The starting design is a 91-residue minibinder directed at YafQ, the mRNA-cleaving toxin of the bacterial YafQ-DinJ toxin-antitoxin module. The structures here are models, so every effect on binding is computed, not measured.

Target sequence: MKVMQTPRFQRAAKKLKRSQKADLDNAIRCLIEEPDIGDVKVGDLAGIRVYKFKMTGQLTLLAYRYDDGELTLTLLMLGSHENFYRDLKR

Starting design: NEELSEEEKEEERRKDLERLLLVGLAAIQTFEEDHGFSPKMQRLFKQLIEAKRAGDYDLQIKYLQEMKNESDDPEARRMFDATISVVERLQ

The binder lays helix 1 across the target's strands, with Val23 against the target's Ala63, Leu76, Met77 and Phe84. The binder's Asp16, Glu33 and Asp34 form salt bridges with the target's Arg8, Lys41 and Lys52, respectively. Helix 2 meets the target loop carrying Asp44 and Leu45, and helix 4 rests on the target helix carrying Tyr85 and Leu88.

All mutations are in the binder. Each candidate is made from the template, the best design so far, and compared with it.

## Candidate 1

L22A/M79L leaves predicted binding about the same. In helix 1, Leu22 lies against the target's Ala46 and Ile48, whereas the shorter Ala22 only grazes Ile48. In helix 4, Leu79 keeps the contact methionine makes with the target's Tyr85, a conservative hydrophobic exchange. The starting design remains the template.

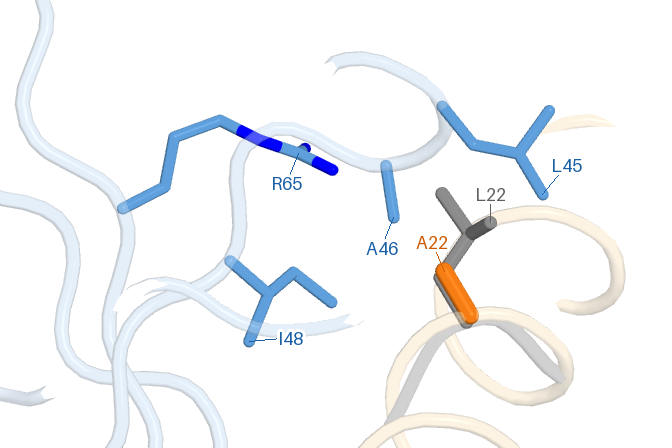
L22A beside the target's Leu45, Ala46, Ile48 and Arg65, with the old side chain gray, the new one orange and target residues blue. The close-ups each come from a single predicted structure, whose polar contacts are dashed; some don't hold up in repeat predictions, and the text doesn't count them.

## Candidate 2

With T83I, predicted binding is stronger. Thr83 in helix 4 just brushes the target's Leu88, and Ile83 has no consistent partner on the target. Elsewhere, the binder's Thr30 gains contact with the target's Leu61. The benefit may be indirect, with the more hydrophobic isoleucine settling the binder's own helices. T83I enters the template.

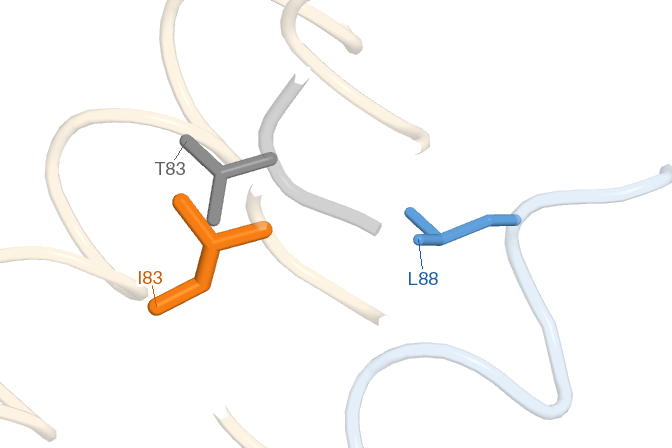
T83I with the target's Leu88.

## Candidate 3

V23W/D34I makes predicted binding much weaker, and the complex cannot be modeled reliably. Val23 sits among the target's Ala63, Leu76, Met77 and Phe84, where tryptophan is probably too large. Isoleucine also cannot reproduce Asp34's salt bridge to the target's Lys52. Either change could be responsible.

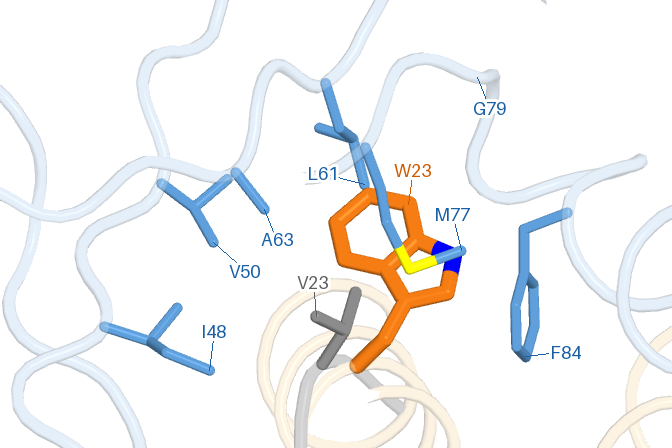
V23W among target residues including Ala63, Met77 and Phe84.

## Candidate 4

For L22E/R89Q, predicted binding is far weaker, with no dependable placement of the binder. Glutamate brings a negative charge to where Leu22 meets the target's nonpolar Leu45, Ala46 and Ile48. Arg89 in helix 4 only skims the target's last three residues, which makes position 22 the likelier cause, though the pair cannot be separated.

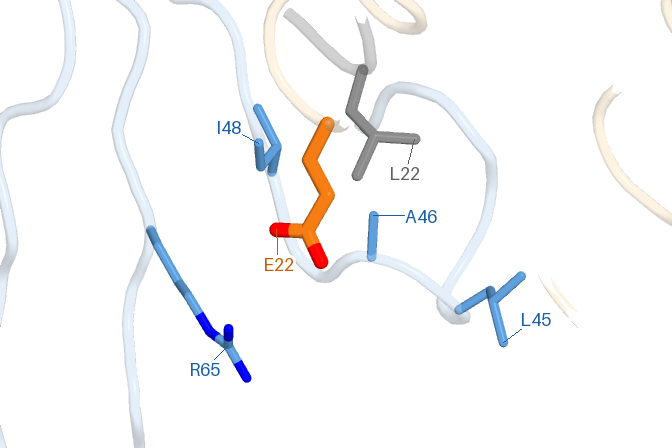
L22E with the target's Leu45, Ala46, Ile48 and Arg65.

## Candidate 5

D16E/R78M gives stronger predicted binding. Glu16 in helix 1 keeps the salt bridge to the target's Arg8, with one more methylene of reach. In helix 4, Arg78 hardly meets the target's Tyr85, while Met78 rests against its Glu82. The binder's Ala26 moves from the target's Lys41 to Ile48 and Arg49, and the binder's Gln29 gains a hydrogen bond to the backbone of the target's Asp39. Both mutations join the template and share the credit.

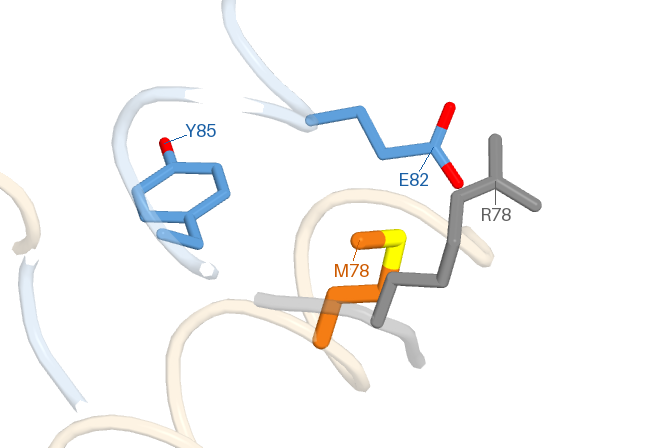
R78M with the target's Glu82 and Tyr85.

## Candidate 6

Predicted binding is much weaker with L20Q. Leu20 in helix 1 fits against the target's Arg8, Met77 and Leu88, but Gln20 only grazes Arg8, Leu88 and Arg90. A polar amide probably suits this largely hydrophobic site poorly.

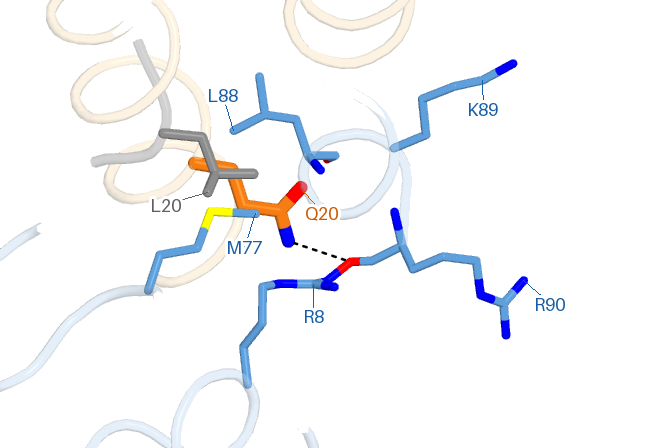
L20Q with the target's Arg8, Met77, Leu88, Lys89 and Arg90.

## Candidate 7

A26Y/M78I yields far weaker predicted binding and no trustworthy model of the complex. Ala26 lies close against the target's Ile48 and Arg49, plausibly leaving no room for an aromatic ring. The branched Ile78 may also fail to reach the target's Glu82 as methionine does.

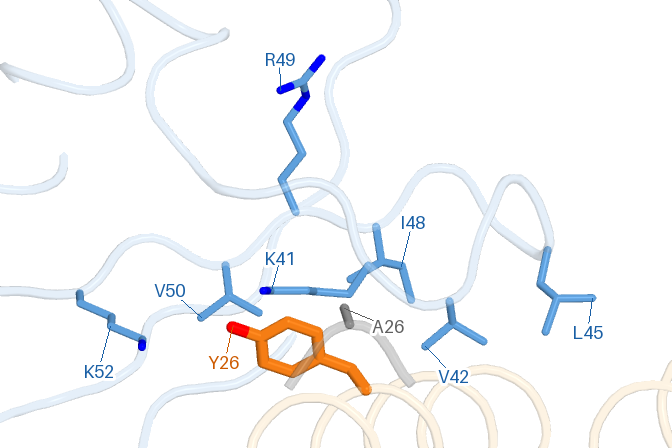
A26Y among target residues including Ile48, Arg49 and Val50.

## Candidate 8

L22F makes predicted binding much weaker. Leu22 touches the target's Leu45 and Ile48, while Phe22 touches Ala46 and Ile48, and the binder's Ala26 loses the target's Arg49. Hydrophobicity is evidently not enough; the broad, rigid ring may disturb how helix 1 sits.

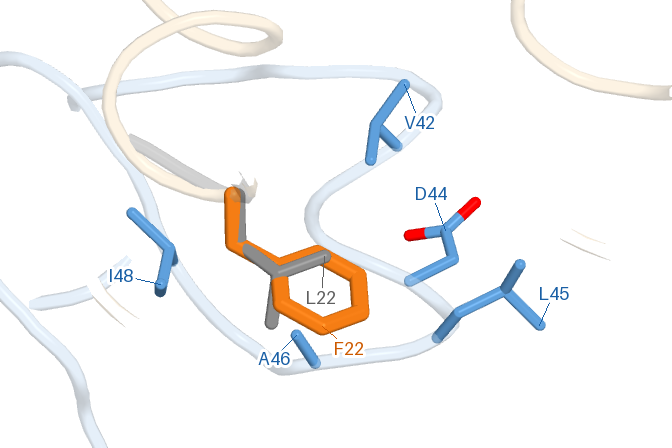
L22F with the target's Val42, Asp44, Leu45, Ala46 and Ile48.

## Candidate 9

With L22D, predicted binding is again far weaker. Asp22 retains the target's Ile48 but loses Leu45, and the binder's Ala26 leaves the target's Ile48 and Arg49. Since alanine is tolerated here in candidate 1, shortness seems an unlikely explanation. A carboxylate beside nonpolar residues is more plausible, and fits candidate 4 too.

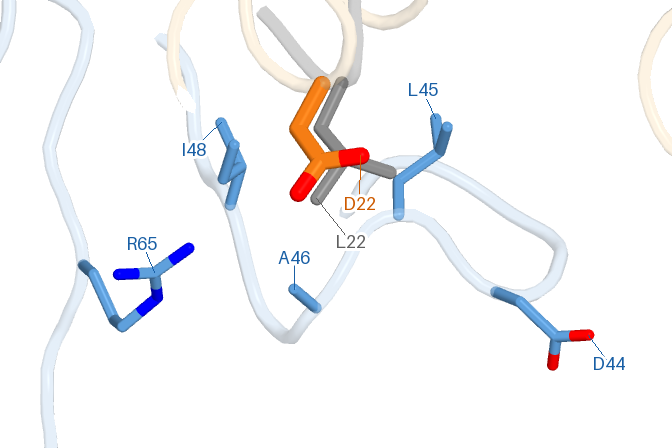
L22D with the target's Asp44, Leu45, Ala46, Ile48 and Arg65.

## Candidate 10

G24V leaves predicted binding much weaker. Gly24 in helix 1 scarcely reaches the target's Leu88, whereas Val24 presses on both Phe84 and Leu88. Meanwhile, the binder's Val23 loses Leu88, and its Ala26 loses the target's Ile48 and Arg49. The added side chain may act as a wedge, so a new contact is not necessarily a gain.

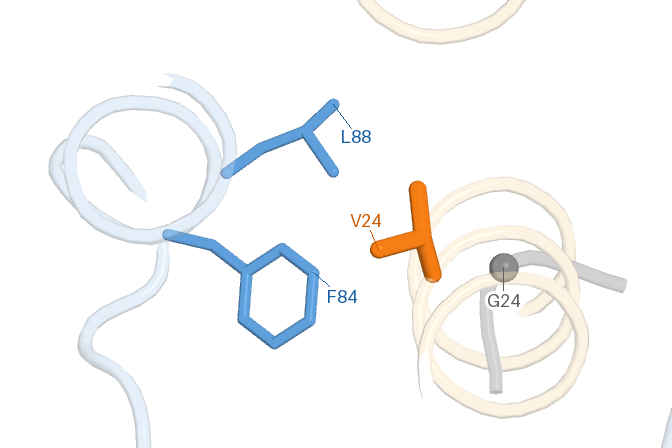
G24V with the target's Phe84 and Leu88.

## Candidate 11

Predicted binding is far weaker for E16S. Glu16 pairs with the target's Arg8, but the short, uncharged serine finds no lasting partner. This single mutation suggests that the salt bridge helps anchor helix 1.

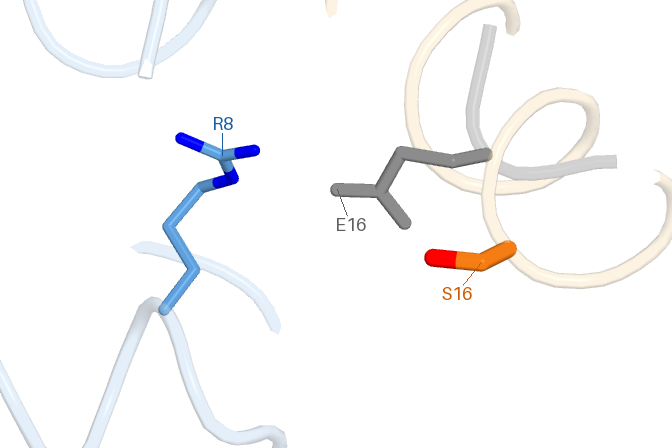
E16S with the target's Arg8.

## Candidate 12

L20M results in much weaker predicted binding. Met20 touches the same target residues as leucine, Arg8, Met77 and Leu88, so its own contacts do not explain the loss. Farther along, the binder's Ala26 loses the target's Ile48 and Arg49. Taken with L20Q, this suggests that leucine's branched shape matters as well as its hydrophobicity.

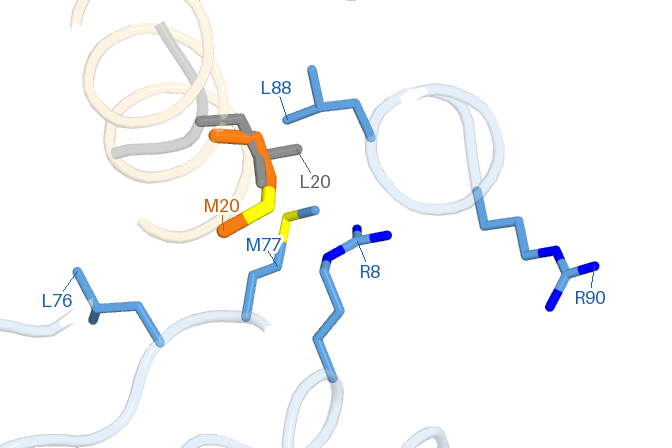
L20M with the target's Arg8, Leu76, Met77, Leu88 and Arg90.

## Candidate 13

With L25I, predicted binding is weaker. Both side chains meet the target's Leu45, but neighboring Ala26 loses the target's Ile48 and Arg49. Isoleucine branches nearer the backbone and favors helices less, which may unsettle this stretch of helix 1.

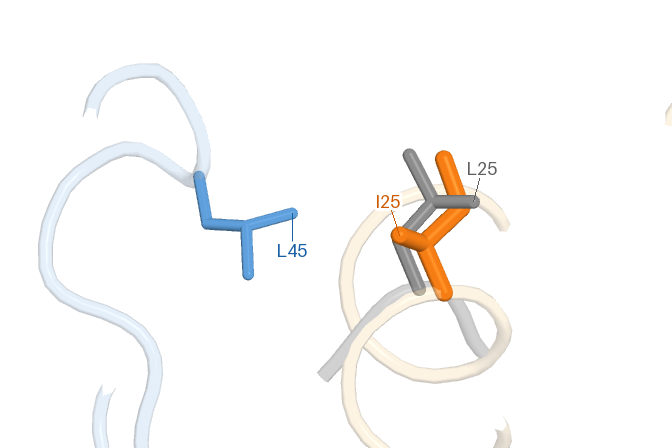
L25I with the target's Leu45.

## Candidate 14

E75L/M78Y also gives weaker predicted binding. Glu75 in helix 4 touches the target's His81 and hydrogen bonds to its Tyr85; Leu75 keeps only a nonpolar contact with Tyr85. Tyr78 trades the target's Glu82 for Arg86 and Lys89. The lost hydrogen bond, the bulky ring or both may be at fault.

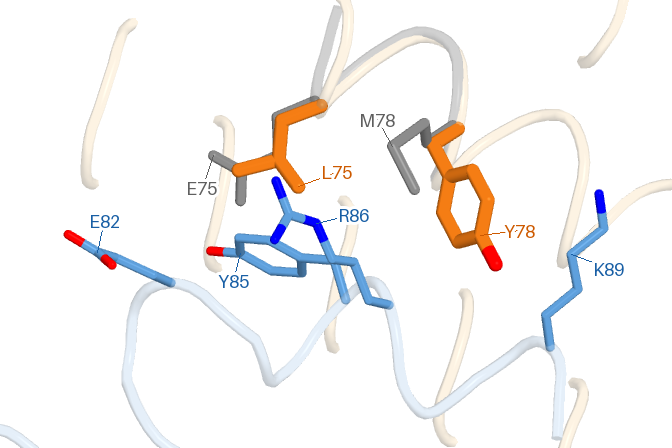
E75L/M78Y with the target's Glu82, Tyr85, Arg86 and Lys89, the old binder overlaid on the new pose.

## Candidate 15

For R19M/L22R, predicted binding is stronger. Arg19 in helix 1 only brushes the target's Ile48 and Leu76, while Met19 settles against Leu76, a good hydrophobic match. Arg22 keeps leucine's contacts with the target's Leu45 and Ile48 and adds Ala46. Its flexible stem can plausibly cover these residues while holding the charge toward solvent. Neither mutation is tested alone, and the template takes both.

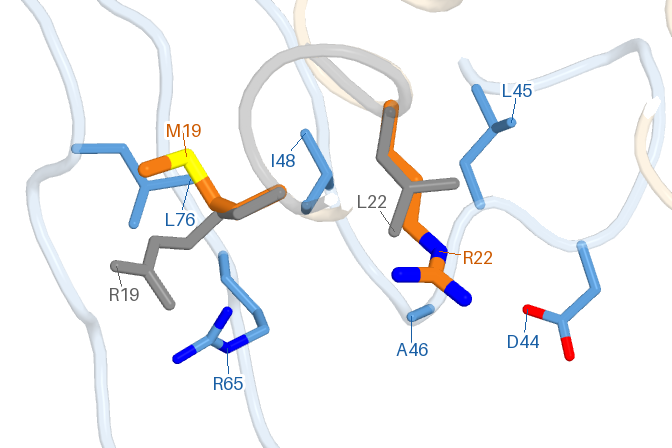
R19M/L22R with the target's Asp44, Leu45, Ala46, Ile48, Arg65 and Leu76.

## Candidate 16

E75S makes predicted binding weaker. In this template, Glu75 lies against the target's His81 and hydrogen bonds to it, whereas Ser75 only skims His81 and Tyr85. Serine appears too short to supply the bond, which leucine in candidate 14 cannot make either.

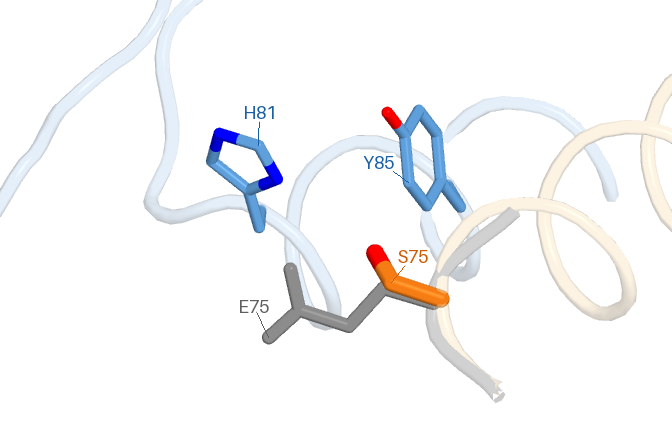
E75S with the target's His81 and Tyr85.

## Candidate 17

Predicted binding is far weaker with A26L/V86W, and the binder's position becomes uncertain. Both mutations enlarge residues already in contact: Ala26 with the target's Ile48 and Arg49, and Val86 in helix 4 with the target's Leu88. Crowding at either site is plausible.

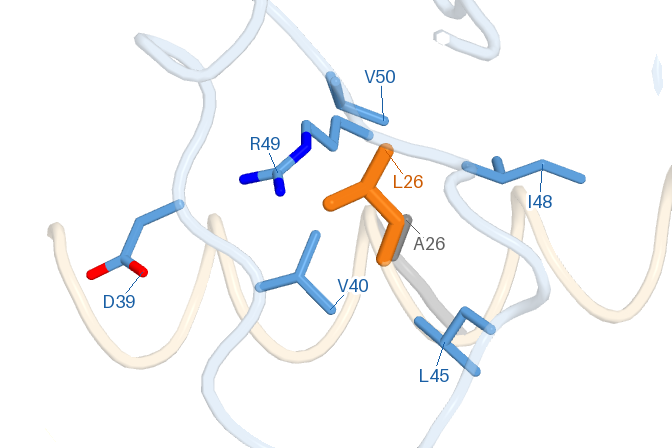
A26L among target residues including Ile48, Arg49 and Val50, the variant overlaid on the earlier design's pose.

## Candidate 18

E16D/E33F produces much weaker predicted binding. Asp16 still forms the salt bridge to the target's Arg8. Phe33 in helix 1 keeps contact with the target's Asp39 and removes the proximity of two negative charges, which might seem helpful. These contacts do not explain the loss; the shorter acid or a ring on a polar loop could contribute.

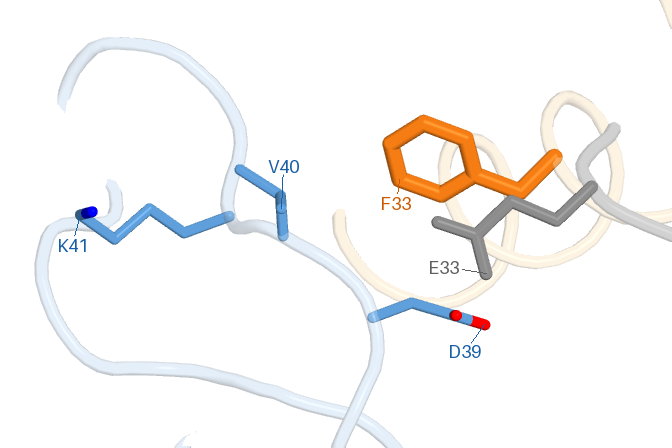
E33F with the target's Asp39, Val40 and Lys41.

## Candidate 19

With A26G/M78K, predicted binding is far weaker. Gly26 gives up the target's Ile48 and Arg49 and only grazes Val40 and Val50; glycine also tends to loosen a helix. Lys78 holds no consistent contact, whereas Met78 meets the target's Glu82 and Tyr85. Either loss could matter.

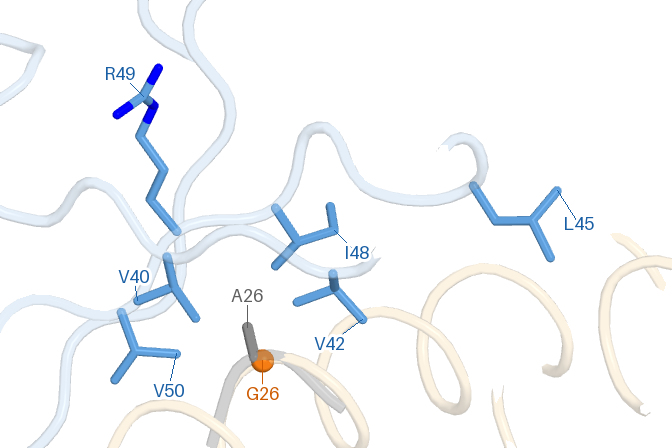
A26G among target residues including Val40, Ile48, Arg49 and Val50.

## The final design

The best design is candidate 15, carrying D16E, R19M, L22R, R78M and T83I. Its predicted binding is much stronger than that of the starting design, and its interface is modeled with confidence.

Final sequence: NEELSEEEKEEERRKELEMLLRVGLAAIQTFEEDHGFSPKMQRLFKQLIEAKRAGDYDLQIKYLQEMKNESDDPEARMMFDAIISVVERLQ

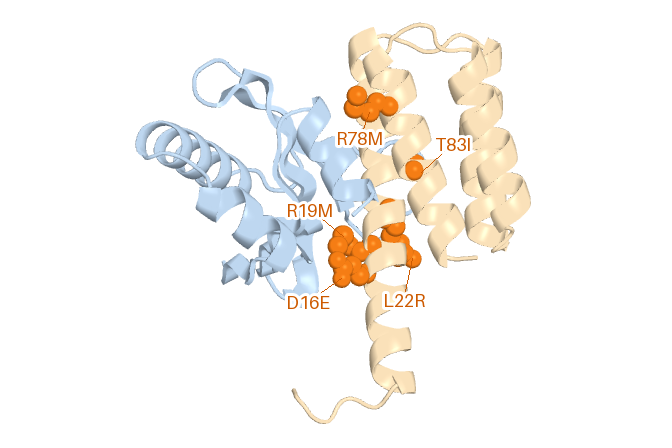
The whole final complex, with the target pale blue, the binder pale orange and side chains that differ from the start as orange spheres.

## What the predictions favor

The predictions favor a closely seated helix 1. They prefer an acid at binder position 16 for the target's Arg8, leucine at 20 against its Arg8 and Leu88, glycine at 24, and leucine at 25 against its Leu45. Paired mutations suggest, less firmly, keeping Val23 and Ala26, and placing Met19 on the target's Leu76 with Arg22 along its Leu45, Ala46 and Ile48. Every replacement tried for Ala26, larger or smaller, belongs to a much poorer candidate.

Polar contacts complete the modeled interface: the binder's Gln29 bonds to the backbone of the target's Asp39, Lys41 and Val42, and its Asp34 pairs with the target's Lys52. On helix 4, the predictions favor Glu75 for the target's His81, Met78 (gained together with Glu16) by its Glu82 and Tyr85, and Ile83 as probable indirect support.

They argue against acids or phenylalanine at binder position 22, serine at 16 or 75, and probably added bulk at 23, 24 and 26. Even conservative exchanges at 20 and 25 weaken predicted binding, so this target appears to select for shape as well as chemistry.